A leucine on a β-strand, flanked by a short helix and a glutamate-rich loop, marked the site where a nanobody was modelled against an ASCH domain-containing protein from Streptomyces. All structures and binding effects described here were computed, and none was measured.

Target sequence: MWPRVNGMRALELGTIGEMRERLNALVLAGRKTATTGLLAEYVEETEGLEFEGERLALLGNDGDCVATIEITGVELTSFGGVTWEHATAEGEGDRSLDEWRTGHRRFWEDIGTPVDEDTPLVCLRFRLSSPCAGT

Starting nanobody: QLQLVESGGGLVQAGGSLRLSCTASGFSYTMGWFRQGPGKEREFVASIFWGFGYTYYADSVKGRFTISRDNAKNTLYLQMNSLKSEDTAVYYCAASERYTFSHPSLFAYWGKGTRVTVSS

In silico complex, binder last:
């Protein structure tokens, strides 16, 4: 179950600390318009996967809302089936799909949720919406 | 307006098999089976996503039941093997306008159910 902030589900990018700060900055700059999660993480989420038009609270390291985003697309794919279009929309500086896969495989291994080619993923597209205080 | 019609229920002996069907009148992102046994609350059995075809099962049926979907016929199936007396229930077909796993609140459309009785 994801936390709720101001009646919205939260979006928590990366791990807390420098990674989250960097990824949030990419969203705020308009360079990151996509993110990728593991489908298995949704099993306990009572509201299901995100949906088009849903607004989410982007959280900072202190748990405060730093921006509101709006979901513009939801796609299910396997780890091996991620497209370059999605990887580039993540805005994280990957230079190839292989680089994206290597980095994300390492990330998920490091947090104890290793993946293989068939692992189901949730690919979200989004845009910045309103500020958190004026939601 | 999505209409769901189950069929295939009946009487079967423990250890036996039965296949349920559910015909849908249109598209949905998730279809699933729920069941309600005598004196029990309705419980999740299995679900399947459109397109990608990801399947999810309740622990009590995992390894014994198989959910599947024929998109050309708009038909959902539940193959039930190694049936036990605790599988006795009315089985409901359900559909959601969103991708969801097992939470009944997100399934907006429900069939009237088909009865399965497992005898010893």
């Amino acid at each position: 179950m994801w936390p709720r902030v101001n009646g919205m589900r939260a979006l928590e990018l990366g791990t807390i600390g420098e990674m989250r700060e960097r990824l949030n900055a990419l969203v705020l700059a308009g360079r990151k318009t996509a993110t990728t999660g593991l489908l298995a993480e949704y099993v306990e989420e009572t509201e299901g996967l995100e949906f088009e038009g849903e607004r989410l609270a982007l959280l900072g390291n202190d748990g405060d809302c730093v921006a509101t985003i709006e979901i513009t697309g939801v796609e299910l794919t396997s780890f091996g089936g991620v497209t370059w279009e999605h990887a580039t929309a993540e805005g994280e500086g990957d230079r190839s799909l292989d680089e994206w896969r290597t980095g994300h495989r390492r990330f998920w291994e490091d947090i104890g949720t290793p993946v293989d080619e068939d692992t189901p993923l949730v690919c979200l597209r989004f845009r910045l919406s309103s500020p958190c205080a004026g939601t | 307006q999505l209409q769901l019609v189950e069929s295939g229920g009946g009487l079967v002996q423990a250890g036996g098999s039965l296949r349920l069907s559910c015909t849908a009148s249109g598209f949905s992102y998730t279809m699933g089976w729920f069941r309600q046994g005598p004196g029990k609350e309705r419980e999740f059995v299995a679900s399947i996503f459109w397109g990608f075809g990801y399947t999810y099962y309740a622990d009590s049926v995992k390894g014994r039941f198989t959910i599947s979907r024929d998109n050309a016929k708009n038909t959902l199936y539940l193959q039930m093997n190694s049936l036990k007396s605790e599988d006795t229930a009315v089985y409901y077909c359900a559909a959601s306008e969103r991708y969801t796993f097992s939470h009944p609140s997100l399934f907006a459309y429900w069939g009237k159910g088909t009865r399965v009785t497992v005898s010893s």

Residues are numbered sequentially along each chain, without an antibody numbering scheme, and belong to the binder unless labelled as the target's. At the start, Phe49, Phe52 and Tyr54 together covered target Leu39 on the helix and the target strand residues Leu76, Thr77, Ser78 and Pro120. Tyr56 and Phe101 lay against the helix, while Arg98, Tyr99, His103 and Leu106 lined the loop.

Round 1 tested Phe49Leu + His103Glu. Phe49 had rested on target Leu39 and Leu76, and His103 on target Thr46. The pair was predicted to be neutral, so the starting design remained the running best. The smaller leucine reached only target Leu76, and the glutamate grazed target Thr46. Tyr56 and Phe101 lost target Val43, while Phe101 picked up target Gly48 and Leu49, which may have offset the losses.

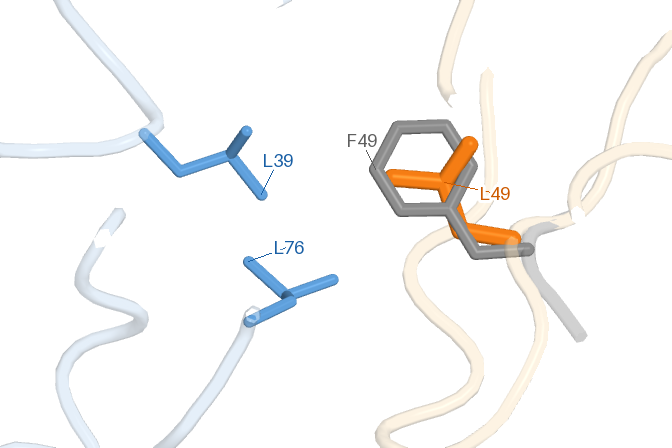
Phe49Leu beside target Leu39 and Leu76, with the old side chain in gray, the new one in orange and target residues in blue. Throughout, dashed lines are the polar contacts of just the one model drawn; the discussion ignores those that don't recur across predictions.

Round 2 combined Phe49Val + Arg98Leu, changing the ring that bridged target Leu39 and Leu76 and the arginine lying against target Phe51. Predicted affinity fell sharply, and the nanobody could no longer be placed reliably. Arginine can lay its flat, charged end against an aromatic ring, which leucine cannot imitate, but the short valine may also have left a gap.

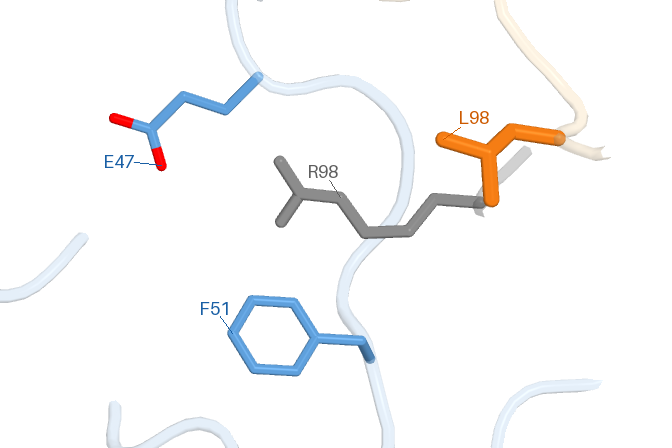
Arg98Leu with target Glu47 and Phe51.

In round 3, Gly53Pro + His103Glu replaced a glycine with no lasting target contact and the histidine on target Thr46. The variant came out ahead in the prediction and became the running best. Pro53 made no steady contact either, and Glu103 only brushed target Thr46. Phe101 gained target Gly48 and Leu49, and Tyr54 lost target Pro120. These contacts did not explain the gain, though proline may have stiffened the binder loop carrying Phe52 and Tyr54.

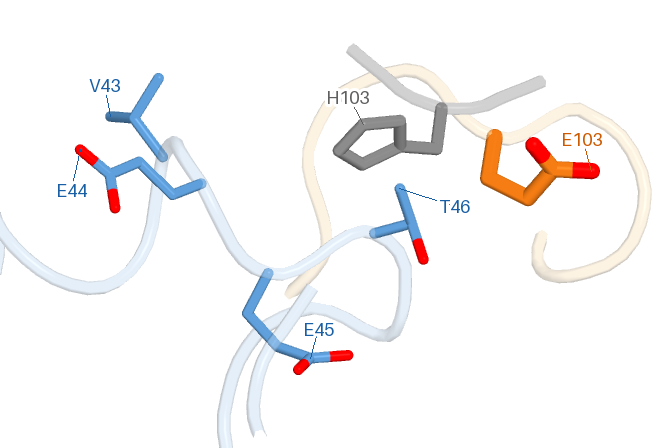
His103Glu alongside target Val43, Glu44, Glu45 and Thr46.

Thr100Asn + Phe101Val followed in round 4. Thr100 had skimmed target Glu47 and Gly48, while Phe101 sat against target Tyr42, Val43, Gly48 and Leu49. This design was expected to be a much weaker binder, and it had no dependable bound arrangement. Valine was probably too short to span helix and loop as the ring had, although the asparagine could have contributed.

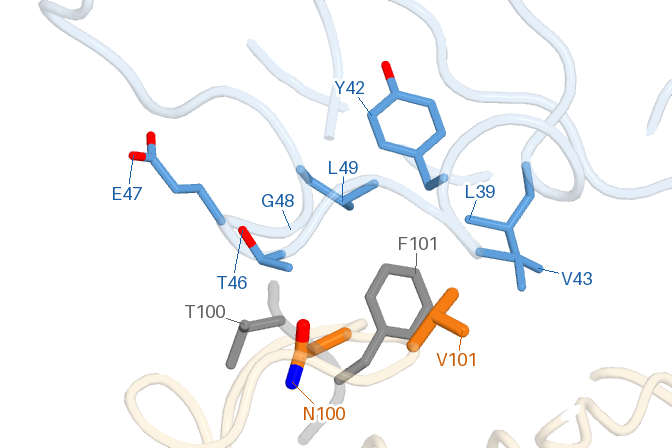
Thr100Asn + Phe101Val among target Leu39, Tyr42, Val43 and the loop from Thr46 to Leu49.

Round 5 introduced Phe52Tyr + Glu103His. In the running best, Phe52 lay over target Leu76, Thr77 and Pro120, and Glu103 hardly reached target Thr46. Predicted affinity rose, and both replacements were carried forward alongside Pro53. Tyr52 stayed against target Leu76 and formed a hydrogen bond to its backbone, while Tyr54 gained target Leu76 and Pro120. The restored histidine settled on target Thr46, and Phe101 gave up target Gly48 and Leu49. The new hydroxyl plausibly anchored the ring to the strand, and removing a negative charge beside the acidic loop may also have helped.

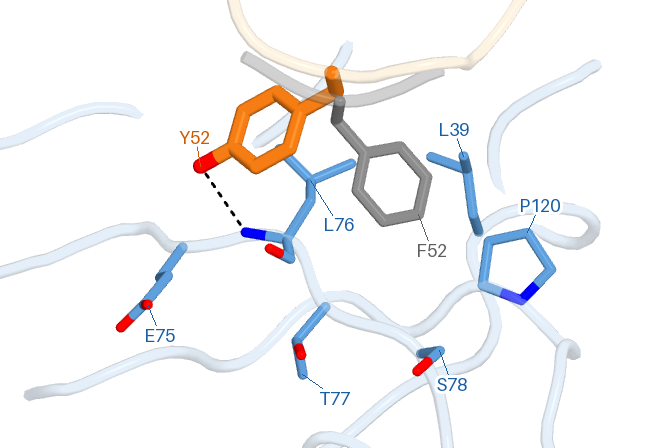
Phe52Tyr with target Leu39, Pro120 and the strand from Glu75 to Ser78.

Round 6 tried Tyr52Ile + Tyr54Val. Tyr52 had been bonded to the backbone of target Leu76, and Tyr54 had covered target Leu39, Leu76 and Pro120. The combination was predicted to be strongly deleterious. Ile52 touched target Leu76, Thr77 and Pro120 without the hydrogen bond, and Val54 kept only target Leu39 and Pro120. Hydrophobic contact alone seemed a poor substitute for the reach and polar tips of the tyrosines.

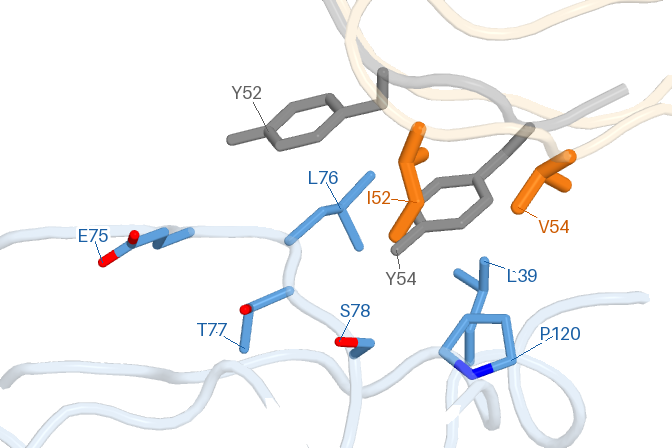
Tyr52Ile + Tyr54Val facing target Leu39, Glu75 to Ser78, and Pro120.

The replacements in round 7 were Tyr99Val + His103Ser. Tyr99 had shared a backbone-to-backbone hydrogen bond with target Leu49 and leaned on target Leu49 and Leu76, while His103 met target Thr46. The variant came out far behind in the prediction, with its position on the target uncertain. Valine can make the same backbone bond in principle, so the likelier cost was the packing lost from one or both rings.

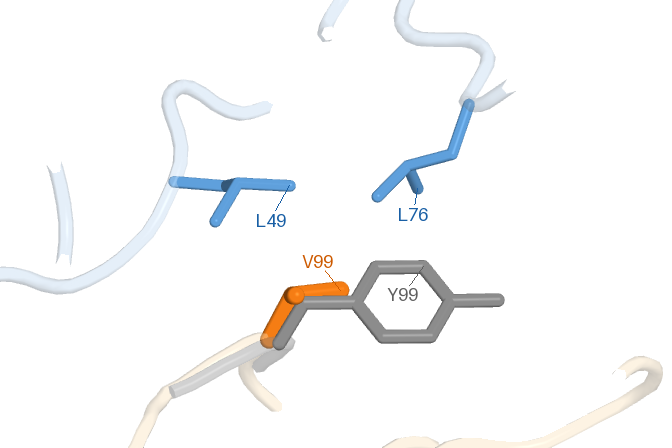
Tyr99Val, laid onto the earlier design's pose, near target Leu49 and Leu76.

Round 8 paired Tyr52Phe + His103Asp, at the tyrosine bonded to target Leu76 and the histidine against target Thr46. Predicted affinity fell steeply. Phe52 lay on target Leu76, Thr77 and Pro120 with no hydrogen bond, and Asp103 made only glancing contact with target Thr46. Tyr54 lost target Leu76 and Pro120, while Phe101 gained target Gly48 and Leu49. This nearly reversed round 5, and both the missing hydroxyl and a carboxylate near the target's glutamates were plausible causes.

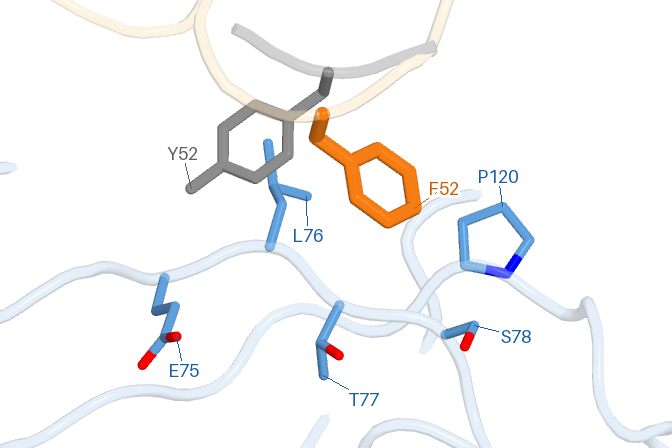
Tyr52Phe next to target Glu75, Leu76, Thr77, Ser78 and Pro120.

In round 9, Tyr52Val + Leu106Arg altered the same hydrogen-bonding tyrosine and a leucine resting on target Glu47. The result was expected to be a far weaker binder, and no trustworthy pose emerged. An arginine might seem a natural partner for glutamate, but any such attraction did not rescue a design that had lost both ring and hydroxyl at position 52.

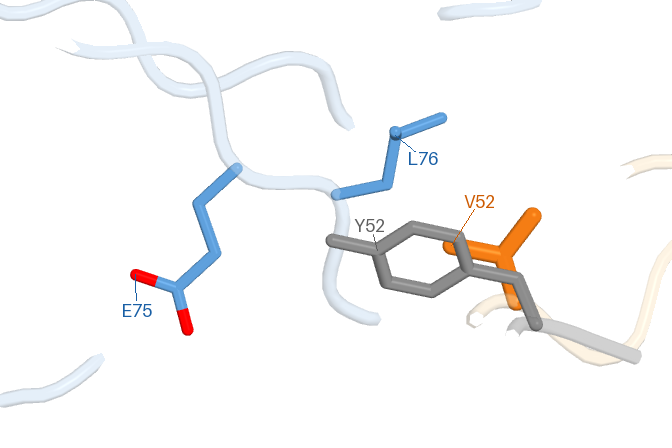
Tyr52Val, superimposed on the earlier design's pose, with target Glu75 and Leu76.

Round 10 examined Arg98Gln + Phe101Trp. Arg98 had lain against target Phe51 and hydrogen-bonded to the backbone of target Glu47, and Phe101 had fitted against target Leu39, Tyr42 and Val43. The pair came out well behind in the prediction, leaving the complex too uncertain to read contacts from. Tryptophan may have been too bulky for the space by the helix, or glutamine too short to do the arginine's work.

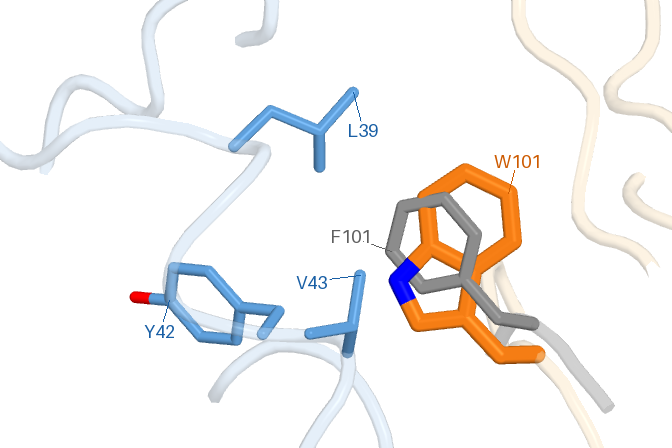
Phe101Trp at target Leu39, Tyr42 and Val43.

Arg98Lys + Tyr99Leu made up round 11. The arginine had engaged target Glu47 and Phe51, and the tyrosine target Leu49 and Leu76. Together the replacements were predicted to be highly deleterious, and the nanobody found no convincing placement. Lysine kept the charge and leucine the hydrophobic character, which suggested that the flat shape of one or both original side chains mattered.

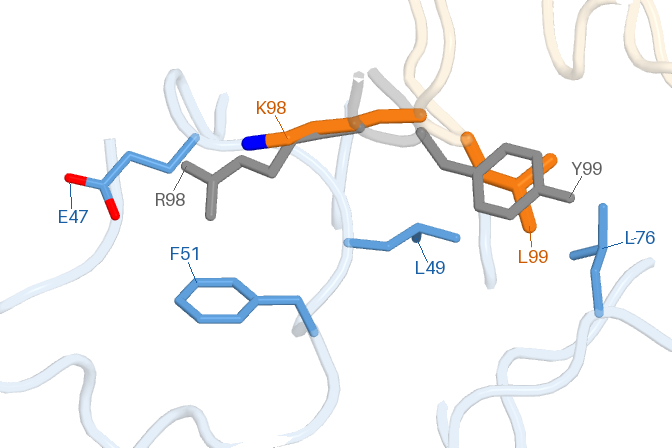
Arg98Lys + Tyr99Leu with target Glu47, Leu49, Phe51 and Leu76.

Round 12 tested Tyr29Lys + Tyr52Phe. Tyr29 had no regular partner on the target, whereas Tyr52 held the backbone of target Leu76. Predicted affinity fell. Lys29 also stayed clear of the target. Phe52 touched target Leu76, Thr77 and Pro120 without a hydrogen bond, and Tyr54 slipped off target Leu76. With the contact changes clustered around position 52, the lost hydroxyl was the likelier cause.

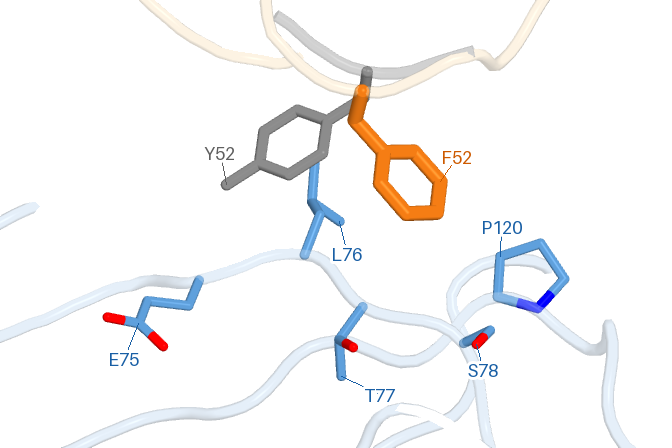
Tyr52Phe against target Pro120 and the strand from Glu75 to Ser78.

Round 13 combined Tyr29Lys + Pro104Glu, at two positions that had made no consistent contact with the target. The pair was predicted to be beneficial and gave the new running best. Neither new side chain took up a steady contact, but His103 gained target Glu44 and Tyr99 lost target Leu76. Removing the proline may have let the neighbouring histidine settle closer to the target loop, though the contacts could not assign the gain to either replacement. The result also made Lys29 a less likely culprit in round 12.

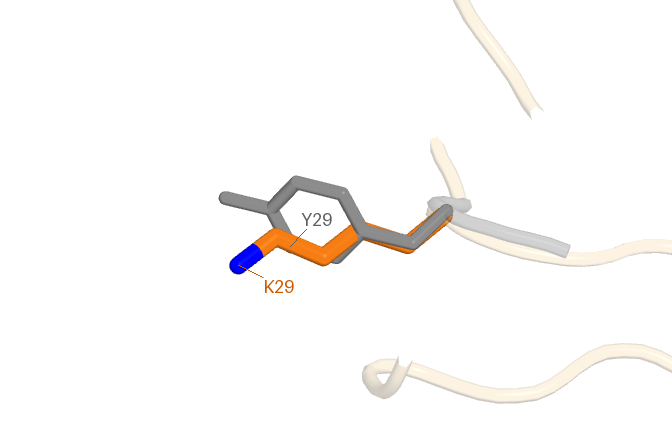
Tyr29Lys, with no target residue near enough to be drawn.

In round 14, Tyr52Phe + Ser102Gly changed the tyrosine bonded to target Leu76 and a serine that just reached target Val43. The variant came out behind in the prediction. Phe52 again traded the hydrogen bond for contact with target Thr77 and Pro120, and Gly102 had no stable partner. Tyr54 lost target Leu76 as Tyr99 regained it. Tyr52Phe had now trailed with three different companions, which pointed to the hydroxyl without isolating it.

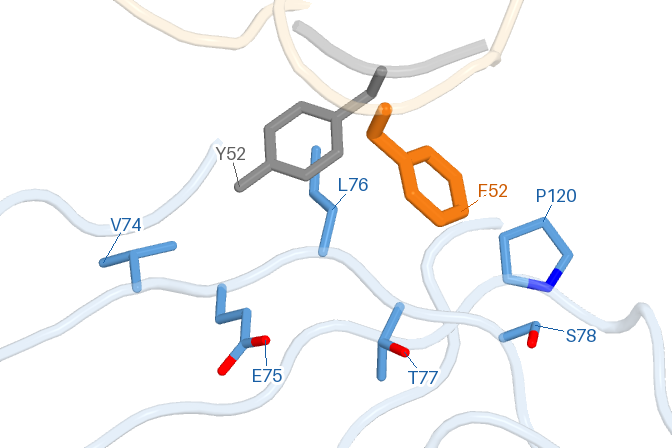
Tyr52Phe with target Val74 to Ser78 and Pro120.

Round 15 brought Tyr54Ser + Tyr56Asn. Tyr54 had spread over target Leu39, Leu76 and Pro120, and Tyr56 had rested on target Val43. There was a large fall in predicted affinity. Ser54 scarcely met target Leu39, Asn56 held no contact, and the nanobody shifted. Tyr52 lost its hydrogen bond and moved onto target Thr77, Ser78 and Pro120, while Phe101 lost target Val43 and His103 lost target Glu44. One or both rings apparently helped set the position of the whole binder.

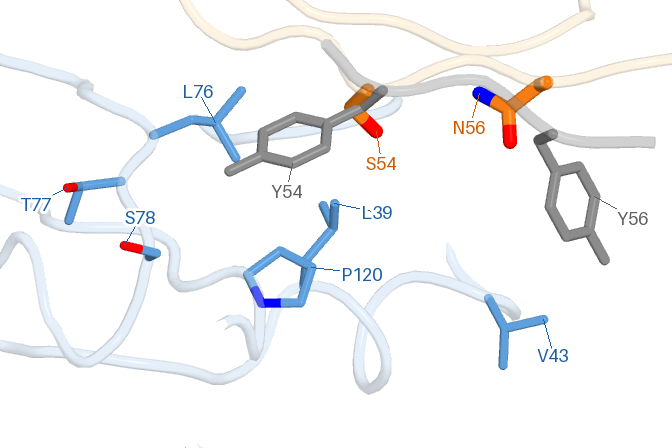
Tyr54Ser + Tyr56Asn opposite target Leu39, Val43, Leu76 to Ser78, and Pro120.

Round 16 tried Tyr52Lys + His103Asn. Tyr52 had bonded to target Leu76, and His103 had lain against target Glu44 and Thr46 with a hydrogen bond to the backbone of target Glu45. The design was expected to be a much weaker binder. Lys52 still touched target Leu76, as Tyr99 now did, but made no hydrogen bond there. Asn103 bonded to the backbone of target Thr46 and lost the histidine's packing. A new polar contact seemingly could not repay what the two rings had provided.

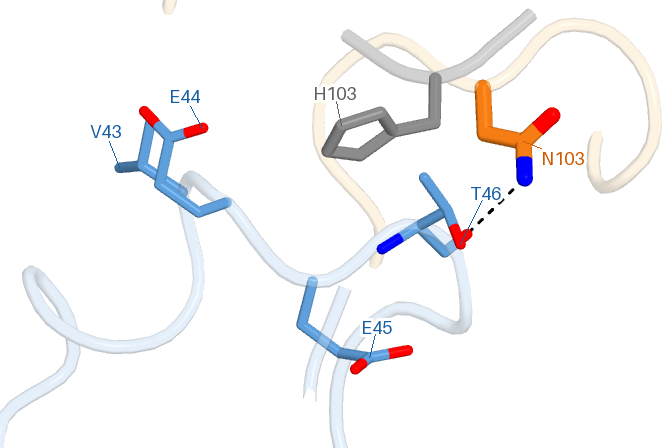
His103Asn beside target Val43, Glu44, Glu45 and Thr46.

Tyr54Ser + Phe101His were the replacements in round 17. Both old rings had touched target Leu39, with Tyr54 also on target Leu76 and Pro120, and Phe101 on target Tyr42 and Val43. The prediction put this variant far behind. Ser54 only grazed target Leu39, while His101 bonded to the backbone of target Val43 and touched target Val43 and Thr46. The binder moved, Tyr52 and Arg98 lost their bonds to the target backbone, and Tyr56 left target Val43. Polar side chains probably suited the hydrophobic patch around target Leu39 poorly.

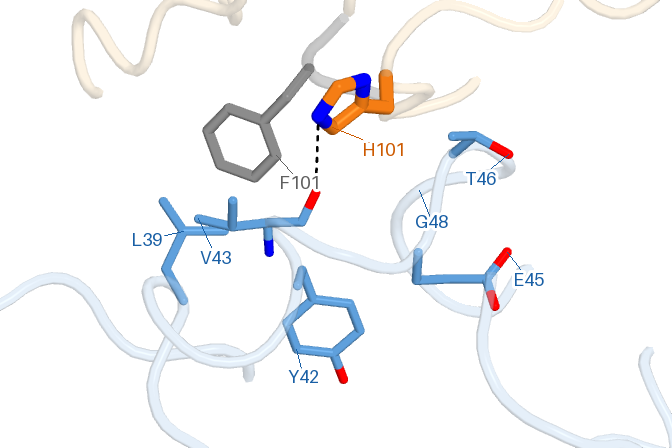
Phe101His among target Leu39, Tyr42, Val43, Glu45, Thr46 and Gly48.

Round 18 paired Arg98Val + Phe101Ile. Arg98 had contacted target Phe51 and the backbone of target Glu47, while sitting close to the like charge of target Arg9. Phe101 had covered target Leu39, Tyr42 and Val43. Predicted affinity fell by a wide margin. Val98 made no lasting contact, Ile101 kept only target Tyr42 and Val43, and His103 lost target Glu44. Any relief from charge repulsion appeared to be outweighed by the shorter reach of the two branched side chains.

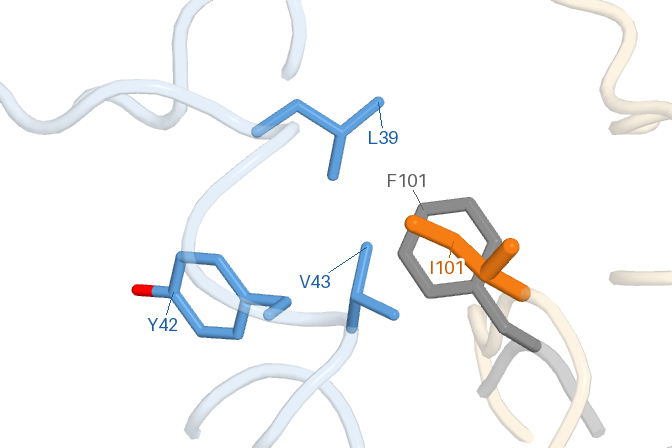
Phe101Ile with target Leu39, Tyr42 and Val43.

The best design overall was that of round 13. It differed from the start by Tyr29Lys + Phe52Tyr + Gly53Pro + Pro104Glu and came out far ahead of it in the prediction, with a confidently modelled interface.

Final nanobody: QLQLVESGGGLVQAGGSLRLSCTASGFSKTMGWFRQGPGKEREFVASIFWGYPYTYYADSVKGRFTISRDNAKNTLYLQMNSLKSEDTAVYYCAASERYTFSHESLFAYWGKGTRVTVSS

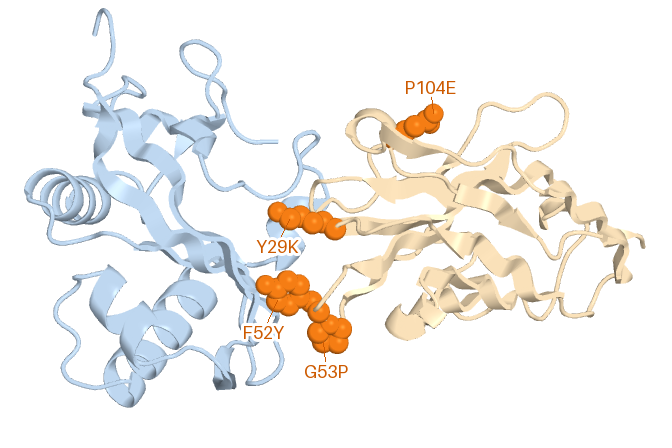
The final complex, with the target in pale blue, the binder in pale orange and the side chains that differ from the start as orange spheres.

Taken together, the predictions favored a binder that covered the target's hydrophobic residues with aromatic rings and hydrogen-bonded to its exposed backbone. On the strands, that meant tyrosine at position 52 to bond with target Leu76, and tyrosine at 54 to span target Leu39, Leu76 and Pro120. On the helix, it meant phenylalanine at 101, supported by Tyr56 on target Val43. Along the loop, the favored set was Arg98, Tyr99 and His103, each combining side-chain packing with a bond to the target backbone, with Leu106 resting on target Glu47.

The predictions left room for leucine at position 49, and favored designs carrying Lys29, Pro53 and Glu104 outside the direct contacts. They disfavored designs with small, aliphatic or charged residues in place of the rings at 52, 54, 99 and 101, phenylalanine at 52, tryptophan or histidine at 101, or any tested substitute for Arg98. Designs with serine, asparagine or aspartate at 103 also trailed, while the evidence on glutamate there was mixed. Because replacements always came in pairs, each preference remained an inference, best supported at positions 52, 98 and 101, where several different variants agreed.